A minibinder for a Bacillales dUTPase, one swap at a time

The target is a dUTPase from Bacillales, possibly one domain of the full protein.

Target sequence: MNYQKLFKAQAALDAHIIGEKNLEGQDLFTNKVEALLCEIQETANETRCFKHWSNKGPEMDKALEETADSFHFVLSLGNDLGIDPEQVAKQPARVYKDLTEQFIALSYAAVCIAMFNERQLYYFETISLFKGLVNLLGFTEEQLEEAYYDKNKVNHERQATNY
Starting design, a 91-residue minibinder: SKRAETQRLKRLAKILYKMNIKLAEQFLKNHGGSDEDVKKLIKKLKELLKKLEDVDDDSDDLEAVVDEARSFLQDNEIFMPEILIDVLESN

Computed backbone of the complex, before any changes:
Amino acid sequence: MNYQKLFKAQAALDAHIIGEKNLEGQDLFTNKVEALLCEIQETANETRCFKHWSNKGPEMDKALEETADSFHFVLSLGNDLGIDPEQVAKQPARVYKDLTEQFIALSYAAVCIAMFNERQLYYFETISLFKGLVNLLGFTEEQLEEAYYDKNKVNHERQATNY
Amino acid sequence: SKRAETQRLKRLAKILYKMNIKLAEQFLKNHGGSDEDVKKLIKKLKELLKKLEDVDDDSDDLEAVVDEARSFLQDNEIFMPEILIDVLESN
Repeated sequence: MNYQKLFKAQAALDAHIIGEKNLEGQDLFTNKVEALLCEIQETANETRCFKHWSNKGPEMDKALEETADSFHFVLSLGNDLGIDPEQVAKQPARVYKDLTEQFIALSYAAVCIAMFNERQLYYFETISLFKGLVNLLGFTEEQLEEAYYDKNKVNHERQATNY
Repeated sequence: SKRAETQRLKRLAKILYKMNIKLAEQFLKNHGGSDEDVKKLIKKLKELLKKLEDVDDDSDDLEAVVDEARSFLQDNEIFMPEILIDVLESN
């Protein structure tokens, strides 16, 4: 996974959104932390539905899409914090016993980014737990990277439309 | 705005407090229910959660209540990682 390219792609999308929505100079950091928490919860919702409904594989595609949505905000927050992409690449995955514990730990660390002065510490904790979530969901880094760029393209296209 | 950010921090703080209470209660249960320091922690966490729940988003007290809740968690930094690790690893 090429984190330098990922952070650059996200910075370009964020700048595009700021320009299209006239958000220049606004402090959006806490908004992004809340948005990340929402996407984590959406991902959790998809995983809880996997075994209760239908015999179809589309749930895996939906879970990957929601994971990529979370990843957009992880990258956006990293850019806000001036995080070195090489340090992100070096973070080990931290994997708990099951998805329930993983989502609890990940959600806790994400909220801590906004709540405490040690923002970079909790950002790196969030990175390790996000990598752990990806492992537990059974997605490869290649799958996540592809899903990210697919969503990034769609998000750019939405900003470019006049209607 | 600063008020809109503080309102968002209130919502995030409530989530974090609910999680801390749940984890601390599970820690106490895993350790026989007799740890007086953890019992005091749970009582204080519930007290601060009630303050967060009771303060209105348009109250002049909003920032002070949110700041109190943040400061308590920051001053007790060891309970979040330690309790979380113990609960998740002991189950």

Every structure here is a computed model, and every result is a predicted shift in binding, not something measured at the bench.

What happens if the binder's Ala13 becomes proline, A13P? Ala13 sits in the middle of helix 1, a small residue that only grazes the target's Met115.

The swap is expected to hurt binding, and the starting design stays the working design. The model no longer settles on a trustworthy placement for the binder, so there are no new contacts to read. The likely reason lies in the helix: proline has no backbone N–H to give to helical hydrogen bonding, and it tends to kink or break a helix.

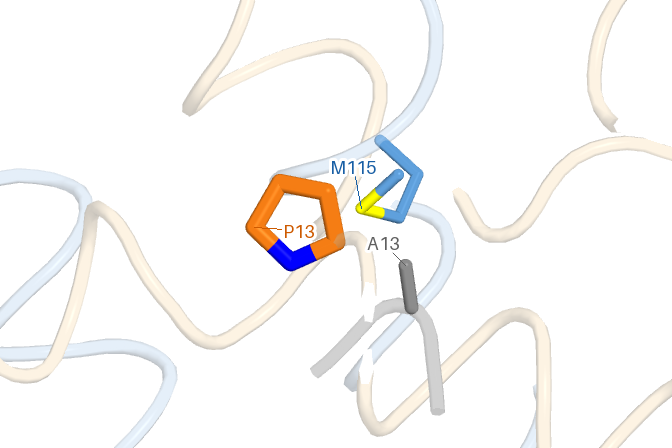
Close-up of A13P laid onto the earlier design's pose, with the old side chain in gray, the new one in orange and the target's Met115 in blue. The close-ups each come from a single predicted structure, whose polar contacts are dashed; the description keeps to bonds found in a majority of the models.

Does proline fare any differently three residues along, as L16P? Here the old residue does far more. Leu16 on helix 1 nestles against the target's Tyr108, Val111, Cys112, Met115 and Phe116, a largely hydrophobic patch.

This design is a poorer predicted binder, and L16P is dropped. Again the modelled pose is too uncertain to interpret. Two losses probably combine: the helix is disturbed, and a greasy side chain that filled a greasy patch is gone.

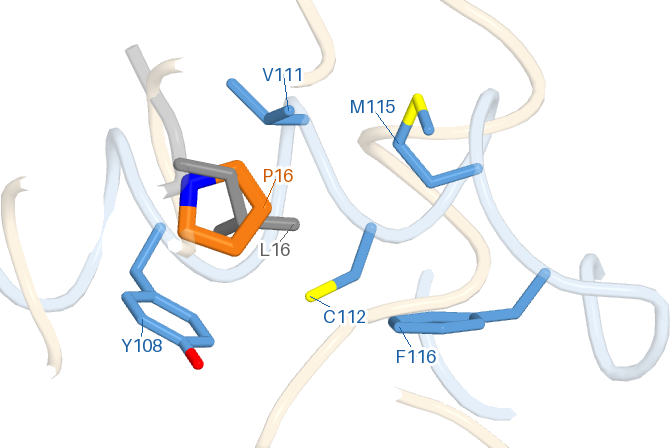
Close-up of L16P laid onto the earlier design's pose, with the target's Tyr108, Val111, Cys112, Met115 and Phe116.

Can a long, charged side chain replace a hydrophobic one near the end of helix 3? The swap is L88R. Leu88 rests on the target's Tyr96, Glu101 and Ala105.

Predicted affinity barely moves, so the working design is unchanged. Arg88 gives up Leu88's packing and lies near the target's Arg94, a like charge that should be unwelcome. The backbone hydrogen bond from the binder's Asn91 to Lys97 also disappears, while Leu12 picks up contact with Val111. Perhaps these changes roughly cancel, though the contacts can't prove it.

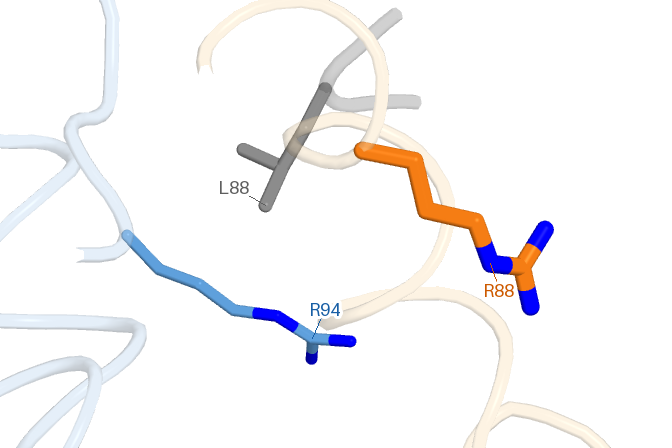
Close-up of L88R, with the old binder laid onto the new pose and the target's Arg94 shown.

What about an aromatic ring at the binder's very last residue, N91Y? Asn91 lies in a loop, and its backbone hydrogen-bonds to the target's Lys97.

The model rates this design less likely to bind, and Asn91 stays. No reliable pose comes back, so the fate of that hydrogen bond is unclear. Tyrosine is much bulkier than asparagine and may not fit comfortably here, but that is only a guess.

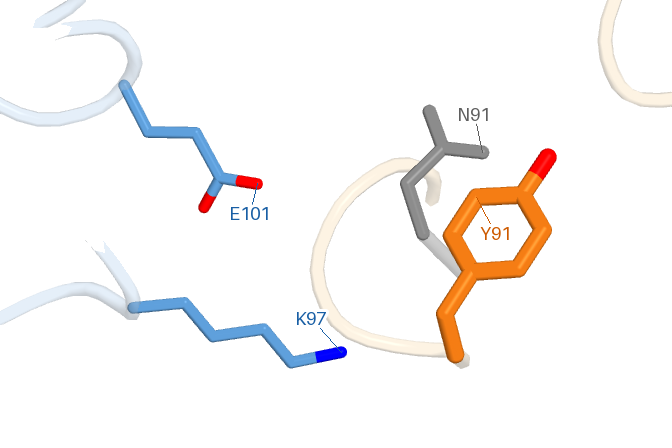
Close-up of N91Y beside the target's Lys97 and Glu101.

Could a negative charge earn its place on helix 3, as I85E? In the working design, Ile85 has only slight contact with the target's Arg94, a positively charged residue.

It does in silico: this design is a far better predicted binder, and I85E is carried forward. Glu85 forms a salt bridge with Arg94, where an isoleucine could offer no charge at all. Elsewhere, Leu9 now reaches Met115, and the side chain of Arg70 hydrogen-bonds to the backbone of Ala114, although it also sits near the like-charged Arg119. The new pairing of opposite charges is the most direct explanation for the gain.

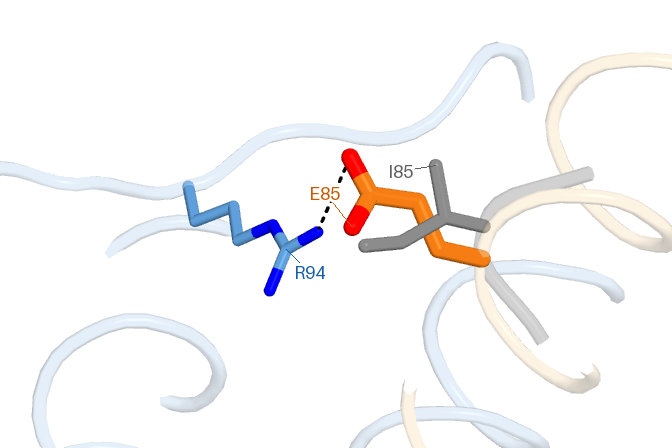
Close-up of I85E facing the target's Arg94.

How much does one carbon matter on helix 1? L23V trims a leucine that lies against the target's Tyr108.

A great deal, by the model. Predicted affinity falls sharply, and Leu23 is kept. The pose is no longer dependable, so the lost contact can't be traced in detail. Valine is shorter and probably fills the space beside the tyrosine less well, though a drop this large may involve more than that one contact.

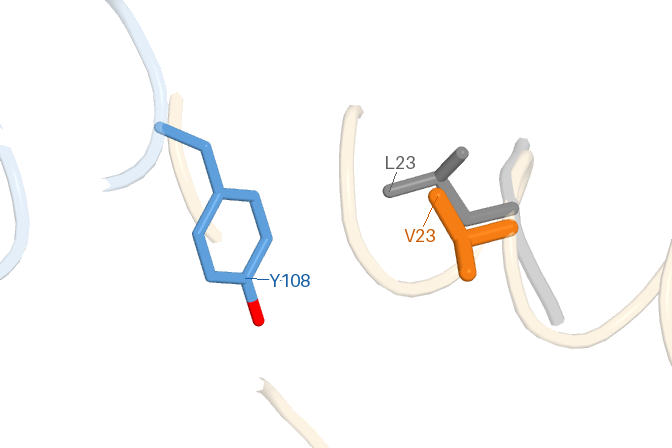
Close-up of L23V near the target's Tyr108.

Would a polar side chain suit position 12, also on helix 1? The swap is L12N. Leu12 packs against the target's Glu34, which might seem to invite a polar partner.

The design is much less likely to bind, according to the prediction, and it goes no further. The model can't place it with confidence. Asparagine is shorter and more polar than leucine, so a loss of hydrophobic contact is a reasonable suspicion, even with a charged residue as the listed neighbor.

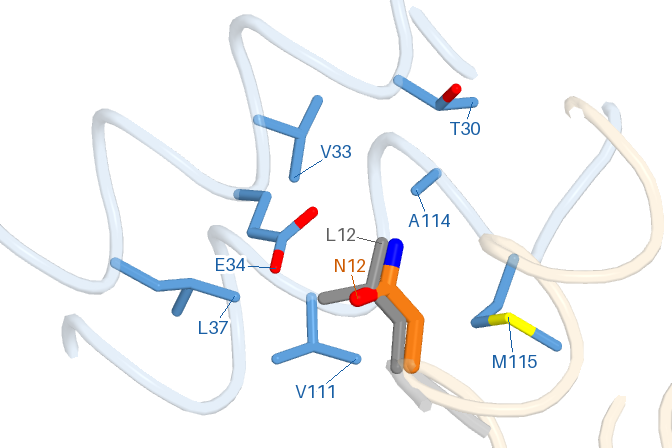
Close-up of L12N with the target's Thr30, Val33, Glu34, Leu37, Val111, Ala114 and Met115.

If polarity is the trouble, would a hydrophobic residue of the same size be safe? L12I tests that, replacing the same Leu12 and its packing on Glu34.

It isn't: this design also underperforms badly in silico, and leucine remains. Once more there is no dependable pose. Isoleucine has the same atoms as leucine but branches closer to the backbone, so shape seems to matter here as well as greasiness. The contacts themselves don't settle the point.

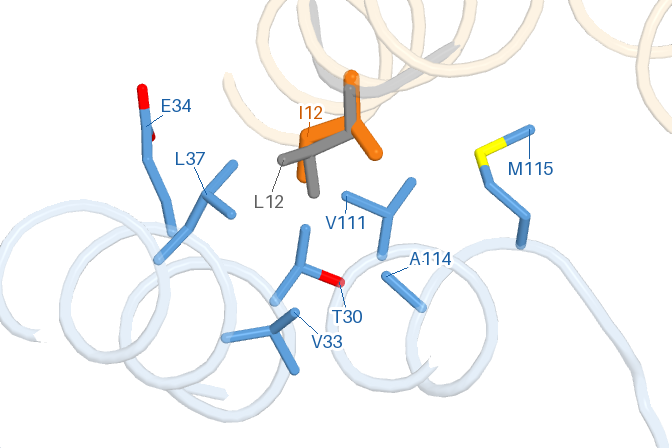
Close-up of L12I with the target's Thr30, Val33, Glu34, Leu37, Val111, Ala114 and Met115.

What does reversing a charge do in helix 3? E77K starts from a glutamate with mixed surroundings: it packs on the target's Phe116 and hydrogen-bonds to Tyr122, but lies close to Glu118, which carries the same negative charge.

The swap is expected to help, and it joins I85E in the working design. Lys77 keeps its packing on Phe116 and forms a salt bridge with Glu118. The bond to Tyr122 is lost, as is one between the binder's Gln74 and Asn117. Turning a repulsion into an attraction plausibly outweighs both.

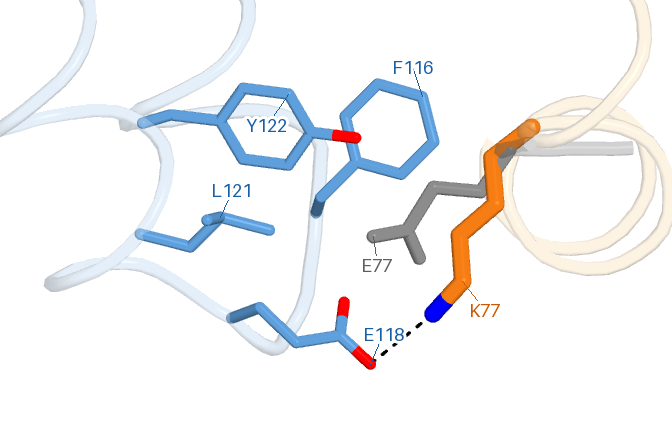
Close-up of E77K with the target's Phe116, Glu118, Leu121 and Tyr122.

Is Arg70 on helix 3 worth its charge? R70I removes a side chain that hydrogen-bonds to the backbone of the target's Ala114 and Met115 and packs on Met115, yet sits near the like-charged Arg119.

By the model it is, since the isoleucine design is a far poorer predicted binder and is set aside. Ile70 still packs on Met115, and Leu12, Gln74 and Leu88 each gain a contact. Relief from Arg119 and that extra packing don't make up the difference. The missing hydrogen bonds, which isoleucine's side chain can't form, are the likeliest cost.

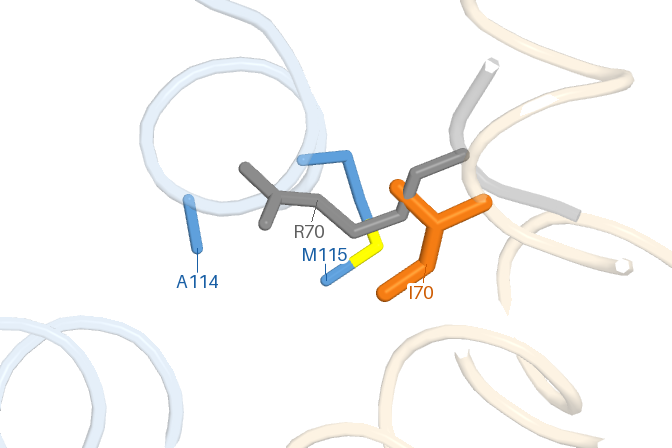
Close-up of R70I with the target's Ala114 and Met115.

Back at position 88, would a larger hydrophobic residue improve on leucine? L88F puts an aromatic ring where Leu88 packs on Tyr96, Glu101 and Ala105.

Predicted affinity falls, and Leu88 stays. Phe88 holds on to Tyr96 and Glu101 but trades Ala105 for Ile104. Met80 gains contact with Tyr108, while the backbone bond from Asn91 to Lys97 is lost. The bulkier ring may simply fit this spot less neatly.

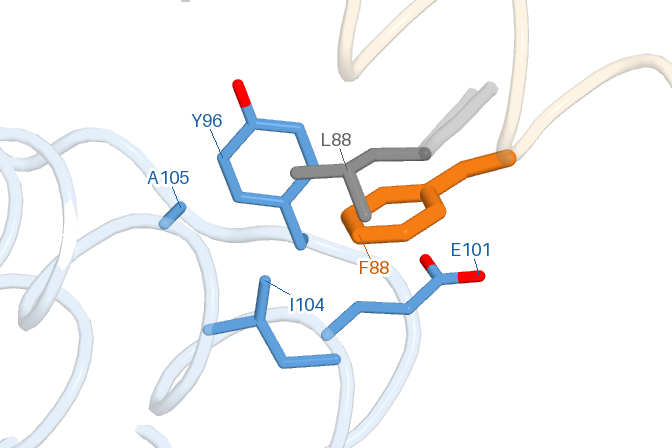
Close-up of L88F with the target's Tyr96, Glu101, Ile104 and Ala105.

Can tyrosine stand in for an arginine on helix 1? In R11Y, the old residue forms a salt bridge with the target's Glu34.

This design is much less likely to bind, by the model, and Arg11 is retained. Tyr11 does pack on Glu34, so the two still touch, but the tyrosine brings no positive charge to the meeting. Contact without the salt bridge looks like a poor exchange.

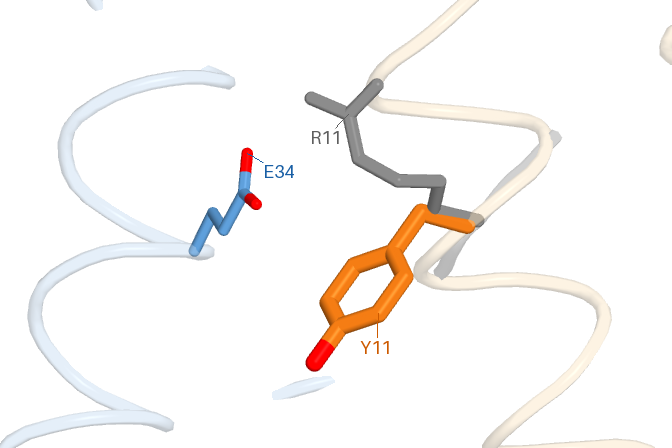
Close-up of R11Y beside the target's Glu34.

Arginine at position 88 was close to neutral in the starting design. Does lysine do as well in the current one? L88K again replaces the leucine that packs on Tyr96, Glu101 and Ala105.

No: it is expected to hurt binding severely, and it is not kept. Lys88 retains only the packing on Tyr96. Leu16 and Gln74 gain contact with Phe116, and Met80 with Tyr108, but Arg8 loses Thr30 and Leu9 loses Met115. Poorer hydrophobic packing is a likely part of the cost. The arginine result came from a different background, so the two aren't a clean comparison.

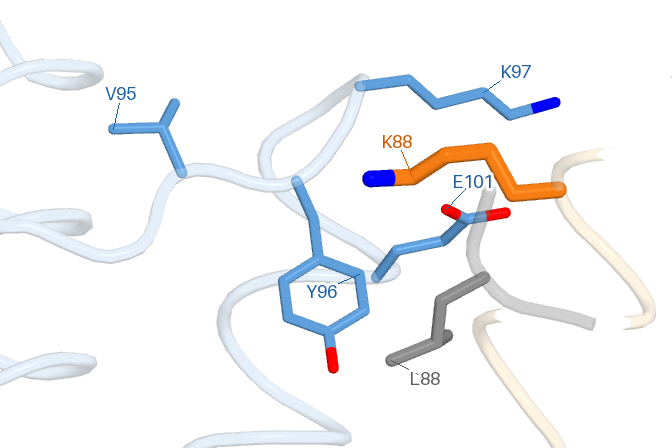
Close-up of L88K, with the old binder laid onto the new pose and the target's Val95, Tyr96, Lys97 and Glu101 shown.

And if the side chain is polar but uncharged? L88N swaps that same leucine, with the same three neighbors, for a short amide.

The result is another steep drop in predicted affinity, so leucine holds its place. Asn88 has only slight contact with Tyr96 and Glu101. Leu9 loses Met115, and Arg70 loses its bond to the backbone of Ala114, despite small packing gains elsewhere. A short polar group probably can't replace what leucine buries here.

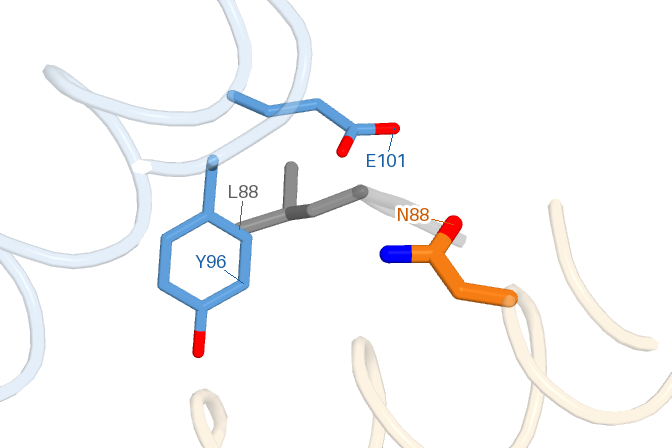
Close-up of L88N, with the old binder laid onto the new pose and the target's Tyr96 and Glu101 shown.

Does a subtle change between two hydrophobic residues register at all? M80L, on helix 3, replaces a methionine that just brushes the target's Tyr108.

It does, and this design outperforms its parent in silico, so M80L is carried forward with I85E and E77K. Leu80 touches Tyr108 as lightly as methionine did. The one listed gain is elsewhere, where Leu73 now packs on Met115. That may contribute, but the contacts don't fully explain the improvement.

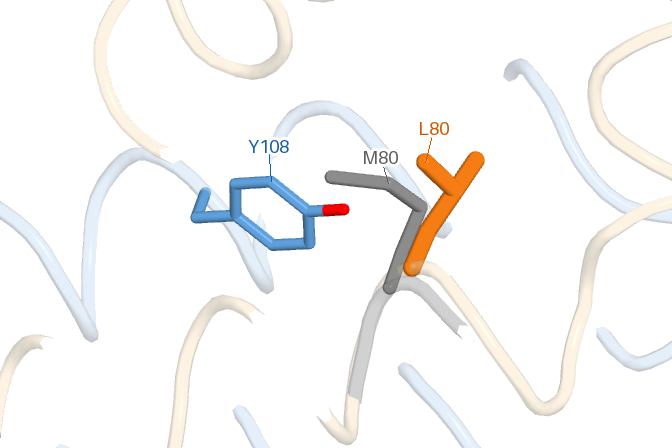
Close-up of M80L near the target's Tyr108.

Could Ala13, which has so little contact with Met115, reach further as an arginine? A13R puts a long, positively charged side chain in the middle of helix 1.

The model predicts much weaker binding, and alanine stays. No confident placement emerges. Unlike proline, arginine is at ease in a helix, so the likelier problem is fitting a large, charged group where a small one sat close to the target.

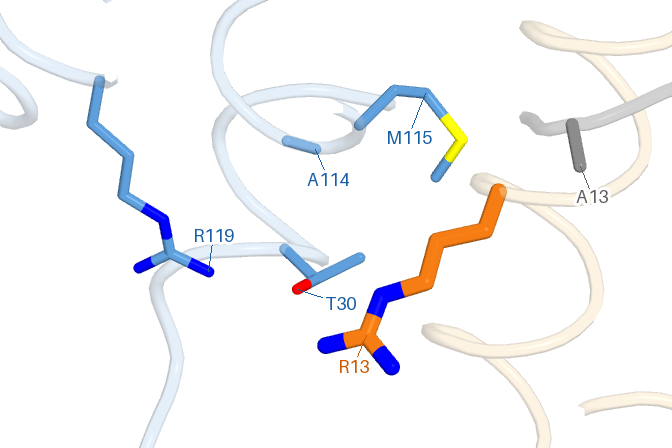
Close-up of A13R laid onto the earlier design's pose, with the target's Thr30, Ala114, Met115 and Arg119.

The best design overall is therefore the start plus I85E + E77K + M80L, a far better predicted binder than the design it came from, with a confidently modelled interface.

Final design: SKRAETQRLKRLAKILYKMNIKLAEQFLKNHGGSDEDVKKLIKKLKELLKKLEDVDDDSDDLEAVVDEARSFLQDNKIFLPEILEDVLESN

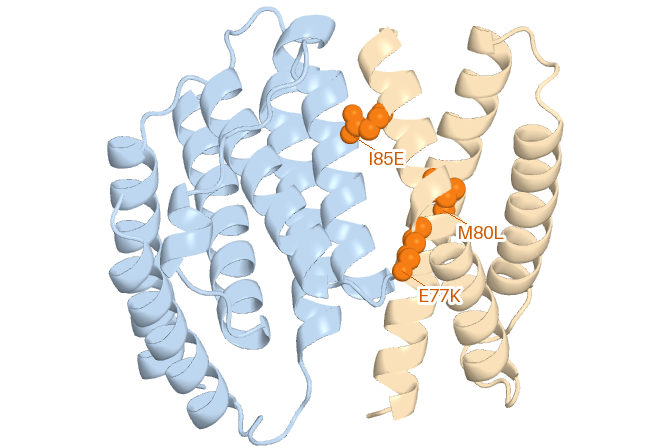
The whole final complex, with the target in pale blue, the binder in pale orange and the side chains that differ from the start as orange spheres.

What does this target want from a binder? The predictions favor a hydrophobic stripe along helix 1, flanked by well-matched charges. Leu16 covers the patch from Tyr108 to Met115, and Leu23 lies on Tyr108. Leu12 tolerated neither a polar residue nor a differently branched one. Position 13 is best left small, since both proline and arginine were predicted to hurt.

Charge pays when it answers the target's own. A negative residue at 85 suits Arg94, a positive one at 77 suits Glu118, and Arg11 suits Glu34. Arg70 seems to earn its place through hydrogen bonding to the target's backbone, even with Arg119 nearby.

At position 88, leucine is the safest choice: phenylalanine, lysine and asparagine all looked worse, and arginine, tried only in the starting design, was no better. Leucine at 80 is favored too, for reasons the contacts leave open. At the end of the chain, Asn91 is better kept than exchanged for tyrosine.

The things to avoid are proline within helix 1, like charges facing each other without compensation, and polar groups where leucine packs.